# Mutating an antibody Fv against a DUF2442 domain-containing protein

The target, a DUF2442 domain-containing protein from Chromatiaceae: MDWDVKEAHVLEHGCIYVKFADGLEGKVRFQPTAYRGVFAKLRDPAEFNKLMVNGYFVTWPGELDLAPDAMHEQIEQSGEWIIH

The starting Fv, numbered sequentially along each chain: VH: EVQLQESGPSLVKPSQTLSLTCSVTGDPRRAKRPSWIRKFPGNKLEYMGYINFRGNTKYHPSLKSRISITRDTSKNQYYLQLNSVTTEDTATYYCASRALSVWGAGTTVTVSS VL: DIVLTQSPATLSVTPGDSVSLSCRASQSVSFNLHWYQQKSHESPRLLIKYASETLSGIPSRFSGSGSGTDFTLSINSVETEDFGMYFCQQLLISLRTFGGGTKLEIK

Predicted starting complex, target first:
Amino acid sequence: MDWDVKEAHVLEHGCIYVKFADGLEGKVRFQPTAYRGVFAKLRDPAEFNKLMVNGYFVTWPGELDLAPDAMHEQIEQSGEWIIH
Amino acid sequence: EVQLQESGPSLVKPSQTLSLTCSVTGDPRRAKRPSWIRKFPGNKLEYMGYINFRGNTKYHPSLKSRISITRDTSKNQYYLQLNSVTTEDTATYYCASRALSVWGAGTTVTVSS
Amino acid sequence: DIVLTQSPATLSVTPGDSVSLSCRASQSVSFNLHWYQQKSHESPRLLIKYASETLSGIPSRFSGSGSGTDFTLSINSVETEDFGMYFCQQLLISLRTFGGGTKLEIK
């Protein structure tokens, strides 16, 4: 099982497409309640759109990321990872 | 079944470099992404960082200037290097597999003059 | 950082008691919380995944519940082998954090 993120991009504010190096693909979806704490700046669509894949991680400026193993497991189980 | 074992010195002097090895046996494919974790006196656990299948690393921000995690793919070994240690780096050091489901036995390192 | 606060710090019980251990996160981690047990002179052992997901080889007396910021590990009828430290750990972001732990000890 390979959690390395090969590709990711924004589909719309709060929704990301992700493809892993092992071929698994799916979506990460932010609920409106998720935009607080470490994710607070992502409430702004301009900040959300700064998503990048860096070193096989999904990241935003300021060293913000998502855990790739949790992402892979949730997408494998249900096709998407919903962050509340 | 996968097993992990930490090895290295038990005593390191301040300002020196702490170097530890995590050796993986059994099914090394399940342990290709070991993390390093340490447990301080007083039972606090700190996630130090990990290395992915491509050799990219992610480190705890407080350690980022001093830490290096590397691997030797031919030996199924993973290495932790922590530079410029102080007495606050005294801890039990663990390597652990994917999702932290399998842990090594740990190795206690004391930083003291 | 996502800070996890565990309470109580120490819980003294008699074998056979049922107990609940609390973990509170400084922000929602959704269901992305694991529980670990660490007995004296042993490595941590994974007990519960993703707040409530059970694992093969873990006694059924262990269960987890909660989501968001408030999580509970329950032990139904504590056995003598259950005494030790319990830690929660978030995995929402790649920099994982652990709670300060709860020590379960014999009364």
């Amino acid at each position: 099982m390979d959690w390395d993120v090969k590709e990711a991009h924004v589909l719309e504010h709060g929704c990301i497409y992700v493809k892993f190096a092992d071929g698994l693909e799916g979506k990460v979806r932010f609920q409106p309640t998720a935009y607080r704490g470490v994710f607070a700046k992502l409430r702004d669509p301009a900040e959300f759109n700064k998503l990048m894949v860096n070193g096989y991680f999904v990241t935003w400026p300021g060293e913000l990321d998502l855990a790739p193993d949790a992402m892979h497991e949730q997408i494998e189980q249900s096709g998407e990872w919903i962050i509340h | 079944e996968v097993q992990l074992q930490e090895s290295g010195p038990s005593l390191v002097k301040p300002s020196q470099t702490l170097s530890l090895t995590c050796s993986v046996t059994g099914d090394p494919r399940r342990a290709k992404r070991p993390s390093w974790i340490r447990k301080f006196p007083g039972n606090k656990l700190e996630y130090m960082g990990y290395i992915n299948f491509r050799g990219n690393t992610k480190y705890h921000p407080s350690l980022k200037s001093r830490i290096s995690i590397t691997r030797d793919t031919s030996k199924n070994q993973y290495y932790l290097q922590l530079n410029s240690v102080t007495t606050e780096d005294t801890a039990t050091y663990y390597c652990a597999s994917r999702a932290l489901s399998v842990w090594g036995a740990g190795t206690t390192v004391t930083v003291s003059s | 950082d996502i800070v996890l606060t565990q309470s109580p710090a120490t819980l003294s019980v008699t074998p056979g008691d049922s107990v609940s251990l609390s973990c509170r996160a400084s922000q929602s981690v959704s269901f992305n919380l694991h529980w670990y047990q660490q007995k004296s002179h042993e490595s941590p052992r994974l007990l519960i995944k993703y707040a409530s997901e059970t694992l093969s080889g873990i006694p059924s007396r262990f269960s987890g519940s909660g989501s968001g910021t408030d999580f509970t590990l329950s032990i139904n009828s504590v056995e003598t082998e259950d005494f030790g430290m319990y830690f929660c750990q978030q995995l929402l972001i790649s920099l994982r954090t652990f709670g300060g732990g709860t020590k379960l000890e014999i009364k």

All structures and binding effects here are computed estimates, untested by experiment.

## Step 1: heavy-chain A99G

Q: Heavy-chain Ala99, in CDR-H3, grazes target Trp3 and Asp69. What would you expect A99G to do to binding, if anything?

A: Probably strengthen it, and this variant becomes the incumbent, the best design so far. Gly99 grazes the same residues, so contacts do not explain the gain. Losing the methyl may let the loop settle more comfortably.

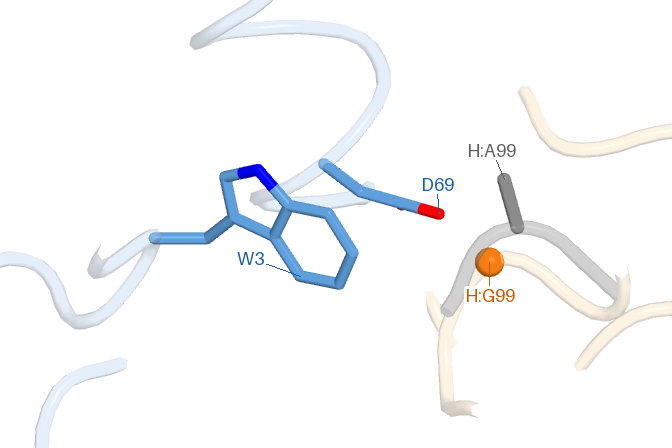
Heavy-chain A99G beside target Trp3 and Asp69, with the old side chain gray, the new orange and target residues blue. Only one of the repeated predictions is pictured each time, with dashes for its possible hydrogen bonds; a bond that most other predictions lack is treated as absent in the text.

## Step 2: light-chain L91M + L92E

Q: In light-chain CDR-L3, Leu91 rests on target Ala70, while Leu92 packs against Phe39, Trp81 and Ile83 and bonds backbone to backbone with Ala67. With L91M + L92E, would the binder hold more firmly?

A: No, far less firmly, by prediction. No reliable bound arrangement emerges. Burying glutamate among hydrophobic residues is a plausible cause, though methionine may contribute.

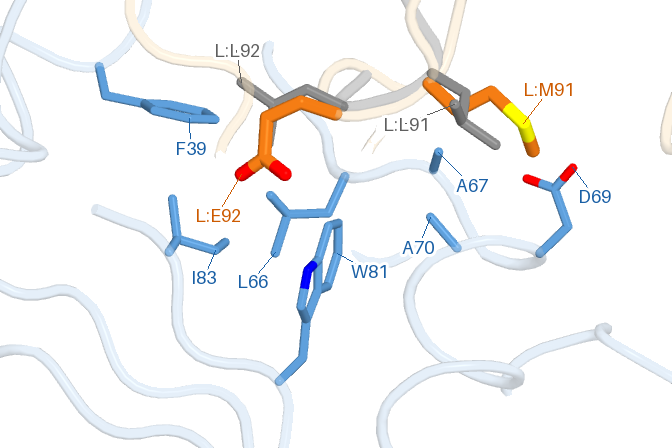
Light-chain L91M + L92E overlaid on the earlier pose, near target Phe39, Ala70 and Trp81.

## Step 3: heavy-chain G99D + light-chain L92V

Q: Heavy-chain Gly99 skims target Trp3 and Asp69, and light-chain Leu92 occupies the hydrophobic patch. Does binding survive G99D + L92V intact?

A: No, predicted binding weakens greatly. Asp99 leans on Trp3, Val92 falls short of Ile83, and hydrogen bonds to target Gly55 and His84 vanish. Repulsion from Asp69, poorer packing or both could be responsible.

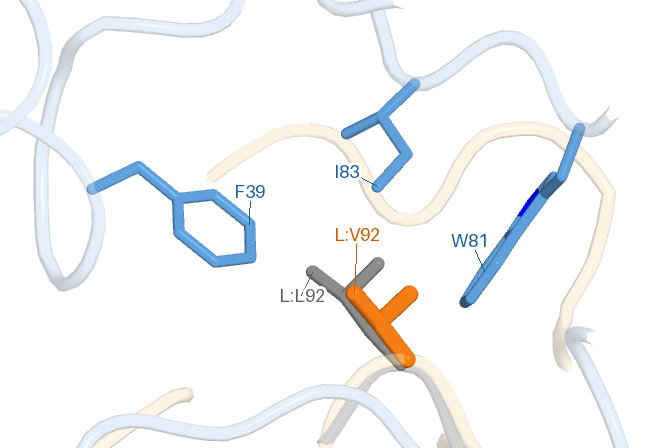
Light-chain L92V with target Phe39, Trp81 and Ile83.

## Step 4: heavy-chain R33L

Q: Heavy-chain Arg33, in CDR-H1, hydrogen-bonds to the target's Met1 backbone, lies against Asp2 and Trp3, and forms a salt bridge with Asp2. Is the R33L variant a worse binder than the incumbent?

A: Yes, it is predicted to be worse, despite new contacts elsewhere. Leu33 only brushes target Asp4. The target's acidic N-terminal stretch seems to need arginine's reach and positive charge.

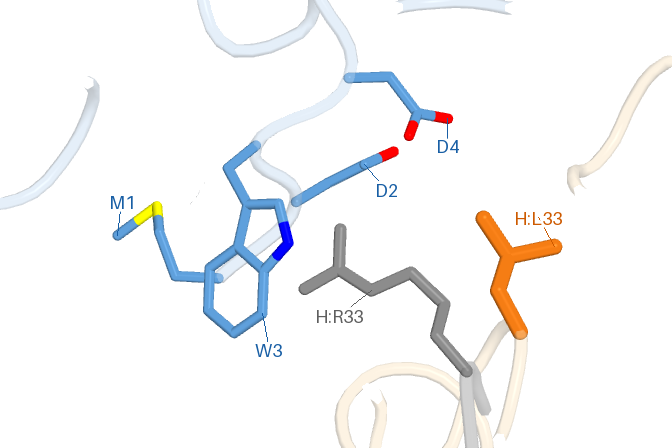
Heavy-chain R33L beside target Met1 through Asp4.

## Step 5: heavy-chain G99H

Q: Heavy-chain Gly99 has no side chain and hardly meets target Trp3 and Asp69. Is G99H likely to make the binder stickier?

A: No, likely far less sticky. His99 packs against both residues, and polar bonds appear elsewhere, so the contacts do not explain the loss. A side chain here may strain the loop.

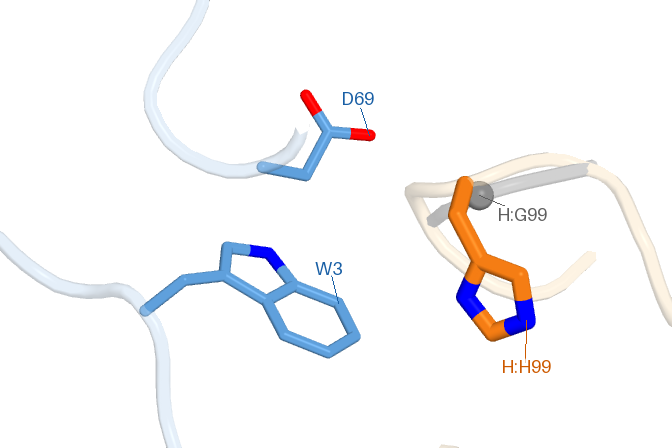
Heavy-chain G99H with target Trp3 and Asp69.

## Step 6: heavy-chain R33L + light-chain L91N

Q: Heavy-chain Arg33 grips the target's N-terminus, and light-chain Leu91 covers target Ala70. What should R33L + L91N do to binding?

A: Probably weaken it. Leu33 finds no lasting partner, Asn91 only skims Ala67, Asp69 and Ala70, and CDR-H2 rearranges its contacts. R33L is unfavorable alone, so asparagine's own effect is unclear.

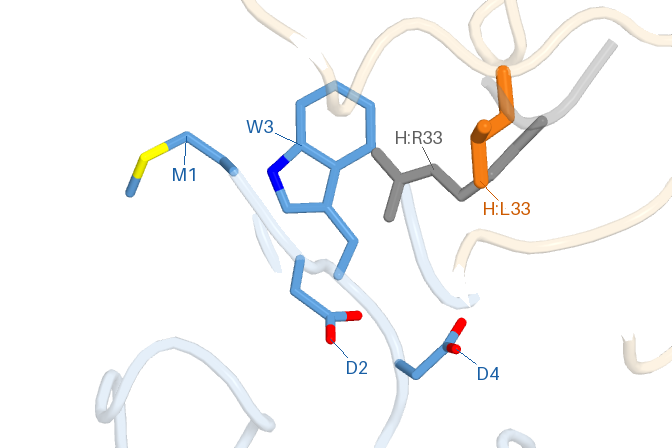
Heavy-chain R33L near target Met1, Asp2, Trp3 and Asp4.

## Step 7: heavy-chain G99Y + light-chain Y50F

Q: Heavy-chain Gly99 lies near target Trp3 and Asp69, while light-chain Tyr50, in CDR-L2, rests on helix residues Ala70 and Glu73. Would G99Y + Y50F give a firmer hold?

A: No, the modeled hold is looser. Tyr99 presses on Trp3 and Asp69, Phe50 retains the helix packing, and CDR-H2 loses touch with target Gly55. This fits a preference for glycine at 99, although the missing hydroxyl at 50 may also matter.

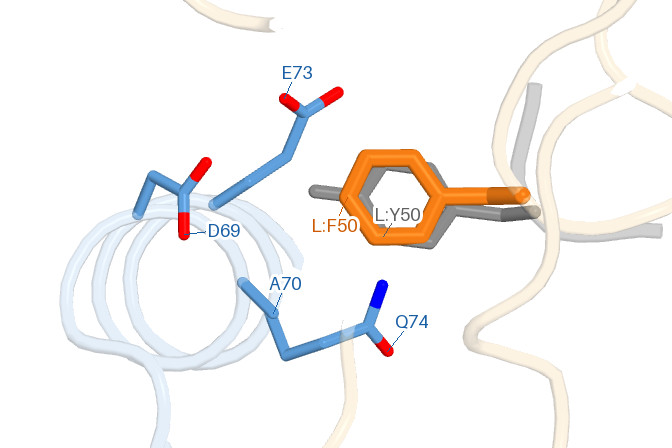
Light-chain Y50F with target Ala70 and Glu73.

## Step 8: heavy-chain R98Y + light-chain I93Y

Q: Heavy-chain Arg98, in CDR-H3, lies on target Trp3 and pairs with Asp4. Light-chain Ile93, in CDR-L3, packs against target Phe39. Does binding come through R98Y + I93Y intact?

A: No, it is expected to weaken sharply. Tyr98 touches Trp3, Pro68 and Asp69 but forfeits the salt bridge. Tyr93 leaves Phe39 for Val38 and Leu64, and light-chain Ile2 loses Val38. Lost charge pairing and displaced packing could each contribute.

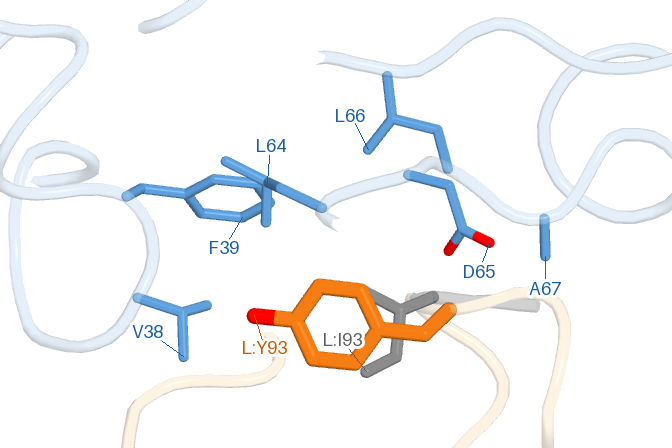
Light-chain I93Y among target Val38, Phe39 and Leu64.

## Step 9: heavy-chain R33Y + K58Y

Q: Heavy-chain Arg33 pairs with target Asp2, while heavy-chain Lys58, in CDR-H2, lies across target Phe57 and pairs with Asp65. Does R33Y + K58Y bind worse than the incumbent?

A: Yes, far worse in the prediction. Tyr33 keeps the Met1 backbone bond and Tyr58 still meets Phe57, but both salt bridges disappear, along with CDR-H2 contacts to Gly55. Aromatic packing apparently cannot replace charge pairing at these sites.

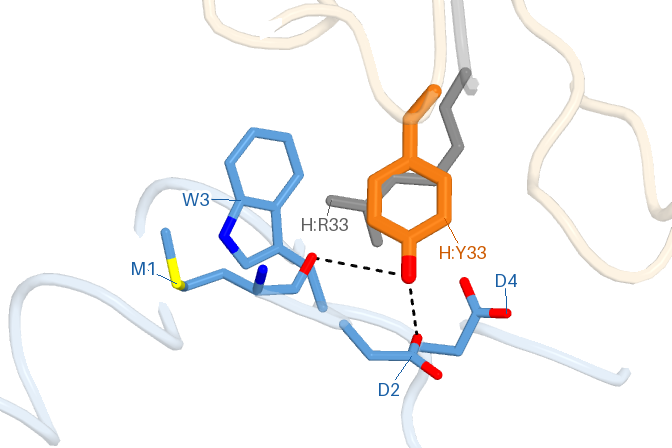
Heavy-chain R33Y beside target Met1 and Asp2.

## Step 10: heavy-chain R54W

Q: Heavy-chain Arg54, in CDR-H2, rests against target Tyr56. Should R54W make the binder stickier?

A: No, likely much less sticky. Trp54 keeps Tyr56 and adds packing and a hydrogen bond with Asp4, while heavy-chain Arg33 slips off Trp3. Removing a positive charge near the aspartates, or disturbing Arg33, may outweigh the additions.

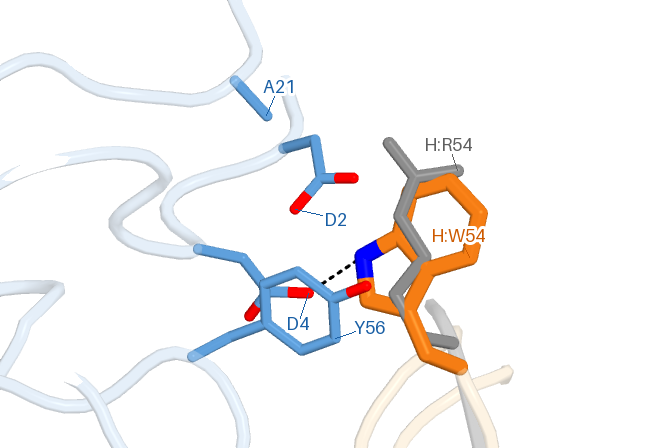
Heavy-chain R54W with target Asp4 and Tyr56.

## Step 11: heavy-chain R98L + light-chain L92D

Q: Heavy-chain Arg98 engages target Trp3 and Asp4, and light-chain Leu92 nestles against Phe39, Trp81 and Ile83. What do you expect from R98L + L92D?

A: Probably much weaker binding. The model cannot place this variant with confidence. Leucine cannot form a salt bridge, and aspartate brings charge into a hydrophobic patch, so either could be the cause.

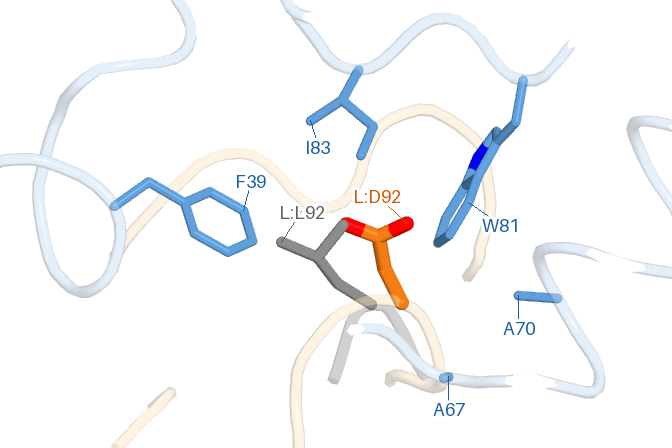
Light-chain L92D overlaid on the earlier pose, near target Phe39, Trp81 and Ile83.

## Step 12: light-chain N32W

Q: Light-chain Asn32, in CDR-L1, sits against target Trp81. Would the binder hold more firmly with N32W?

A: No, the predicted hold is far weaker, with no dependable docking. The bulky indole may not fit beside Trp81 and the neighboring target helix.

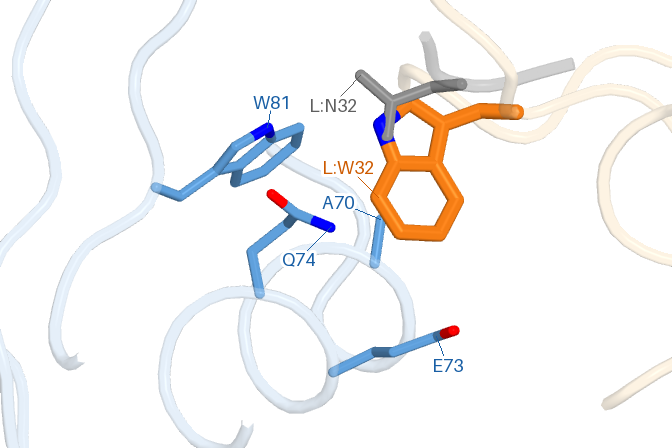
Light-chain N32W near target Ala70, Glu73, Gln74 and Trp81.

## Step 13: light-chain S30G + K49Q

Q: Light-chain Ser30, in CDR-L1, hydrogen-bonds to the target's His84 backbone, while framework Lys49 on the same chain has no lasting target contact. Does binding survive S30G + K49Q?

A: Yes, roughly intact by prediction, and the incumbent stays. Neither new residue engages the target steadily. Light-chain Ser28 also loses its His84 bond and heavy-chain Arg33 leaves Trp3, while light-chain Tyr50 gains a bond to the Asp69 backbone. The serine bonds seem dispensable, or their loss is offset.

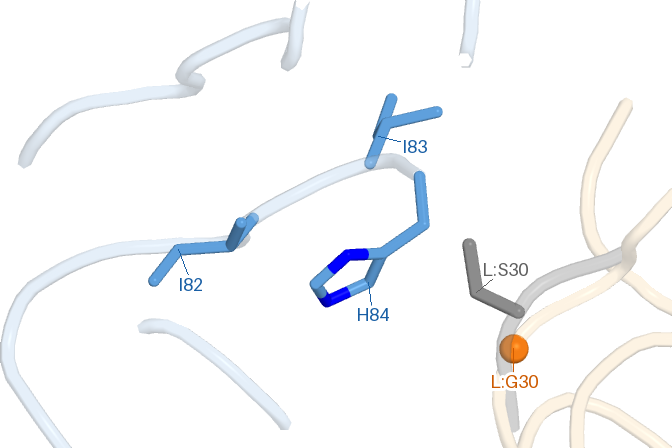
Light-chain S30G near target Ile82, Ile83 and His84.

## Step 14: light-chain S30D + F31W

Q: Light-chain Ser30 bonds to the backbone of target His84, which neighboring Phe31 only grazes. Is S30D + F31W worse at binding than the incumbent?

A: No, it is predicted to be better and becomes the incumbent. Asp30 keeps the backbone bond, and both new residues pack against His84. Light-chain Ser28 loses its His84 bond and Asn32 leaves Trp81. A snugger fit around the histidine may explain the gain, but neither mutation can be credited alone.

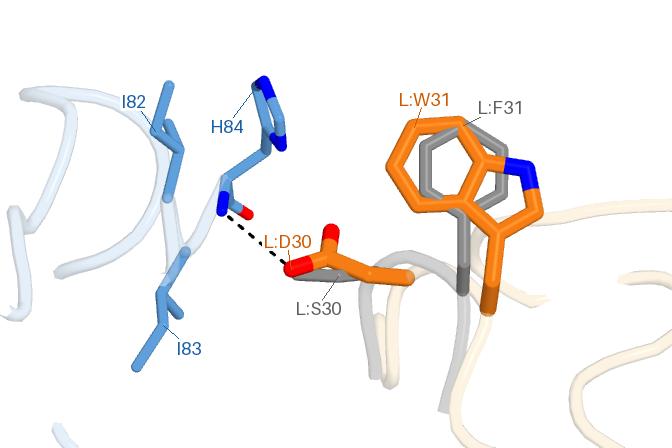
Light-chain S30D + F31W beside target Ile83 and His84.

## Step 15: light-chain W31N + S94T

Q: Light-chain Trp31 lies on target His84, while Ser94, in CDR-L3, hydrogen-bonds to target Asp65 through both backbone and side chain. Is W31N + S94T likely to make the binder stickier?

A: Yes, likely stickier, and it takes over as incumbent. Asn31 trades His84 packing for a hydrogen bond to target Gln74. Thr94 preserves both Asp65 bonds and adds packing against Phe57 and Asp65, presumably through its extra methyl. Either change, or both, could supply the benefit.

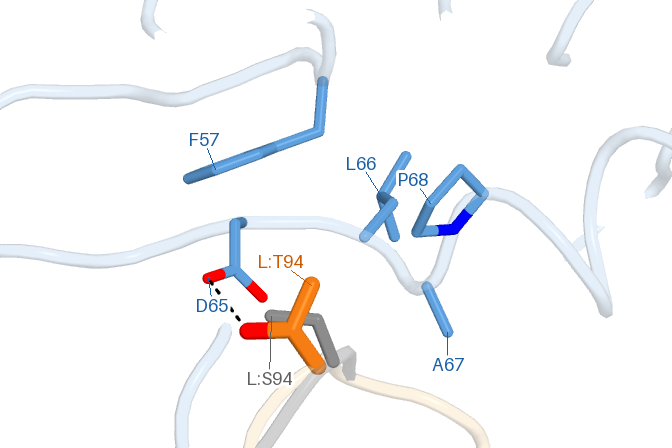
Light-chain S94T with target Phe57 and Asp65.

## Step 16: heavy-chain R33Y + light-chain I93N

Q: Heavy-chain Arg33 now pairs with target Asp2 and Asp4 and bonds to the Met1 backbone. Light-chain Ile93 leans on target Phe39. What would R33Y + I93N do to binding?

A: Probably weaken it greatly. No trustworthy complex emerges. Tyrosine lacks the charge for the aspartates and asparagine is a poor partner for Phe39, so both are plausible causes.

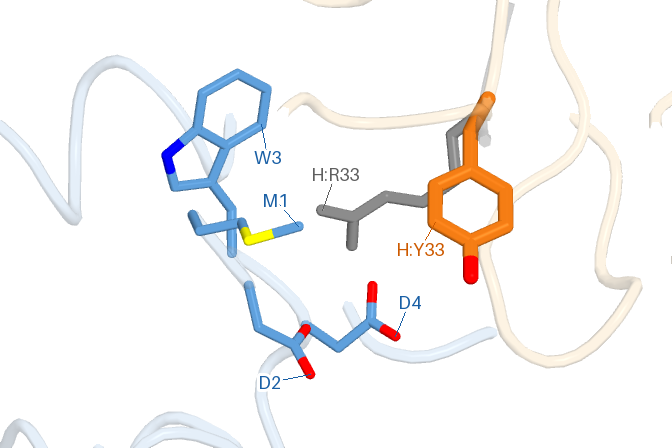
Heavy-chain R33Y overlaid on the earlier pose, near target Met1 through Asp4.

## The resulting design

The best design comes from step 15 and carries heavy-chain A99G with light-chain S30D + F31N + S94T. Its interface is modeled confidently, and its predicted binding is far better than the starting design's.

Its sequence: VH: EVQLQESGPSLVKPSQTLSLTCSVTGDPRRAKRPSWIRKFPGNKLEYMGYINFRGNTKYHPSLKSRISITRDTSKNQYYLQLNSVTTEDTATYYCASRGLSVWGAGTTVTVSS VL: DIVLTQSPATLSVTPGDSVSLSCRASQSVDNNLHWYQQKSHESPRLLIKYASETLSGIPSRFSGSGSGTDFTLSINSVETEDFGMYFCQQLLITLRTFGGGTKLEIK

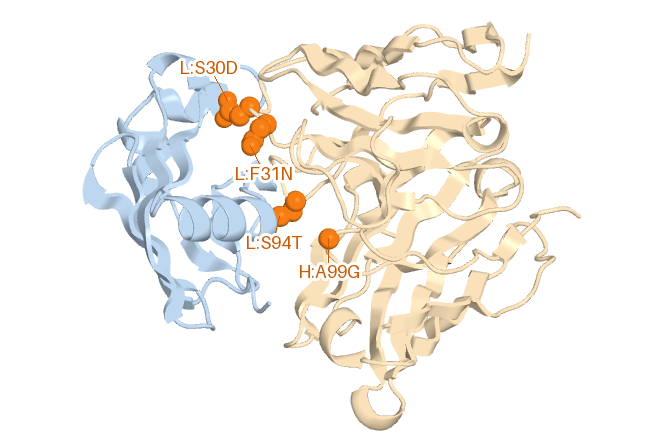
The final complex, with the target pale blue, the binder pale orange and side chains that differ from the start as orange spheres.

## What this target wants

The predictions favor positive charge facing the target's acidic residues: heavy-chain Arg33 and Arg98 at Asp2 and Asp4, heavy-chain Lys58 at Asp65, and light-chain Arg96 at Asp69. They also favor keeping heavy-chain Arg54 on Tyr56. The evidence is most direct for Arg33 and Arg54, each replaced alone.

Around target Phe39 and Trp81, they favor aliphatic side chains at light-chain Leu92 and Ile93, with Leu91 over Ala70, though these positions change only in combinations. Small polar residues suit the surrounding sites: light-chain Asp30 at His84, Asn31 at Gln74 and Thr94 at Asp65. Heavy-chain position 99 does best as glycine.

The predictions discourage acids at light-chain 92, tryptophan at light-chain 32, and exchanging the interface arginines for leucine or aromatic residues. Added contacts are a poor guide when they come at the cost of charge pairing or fit.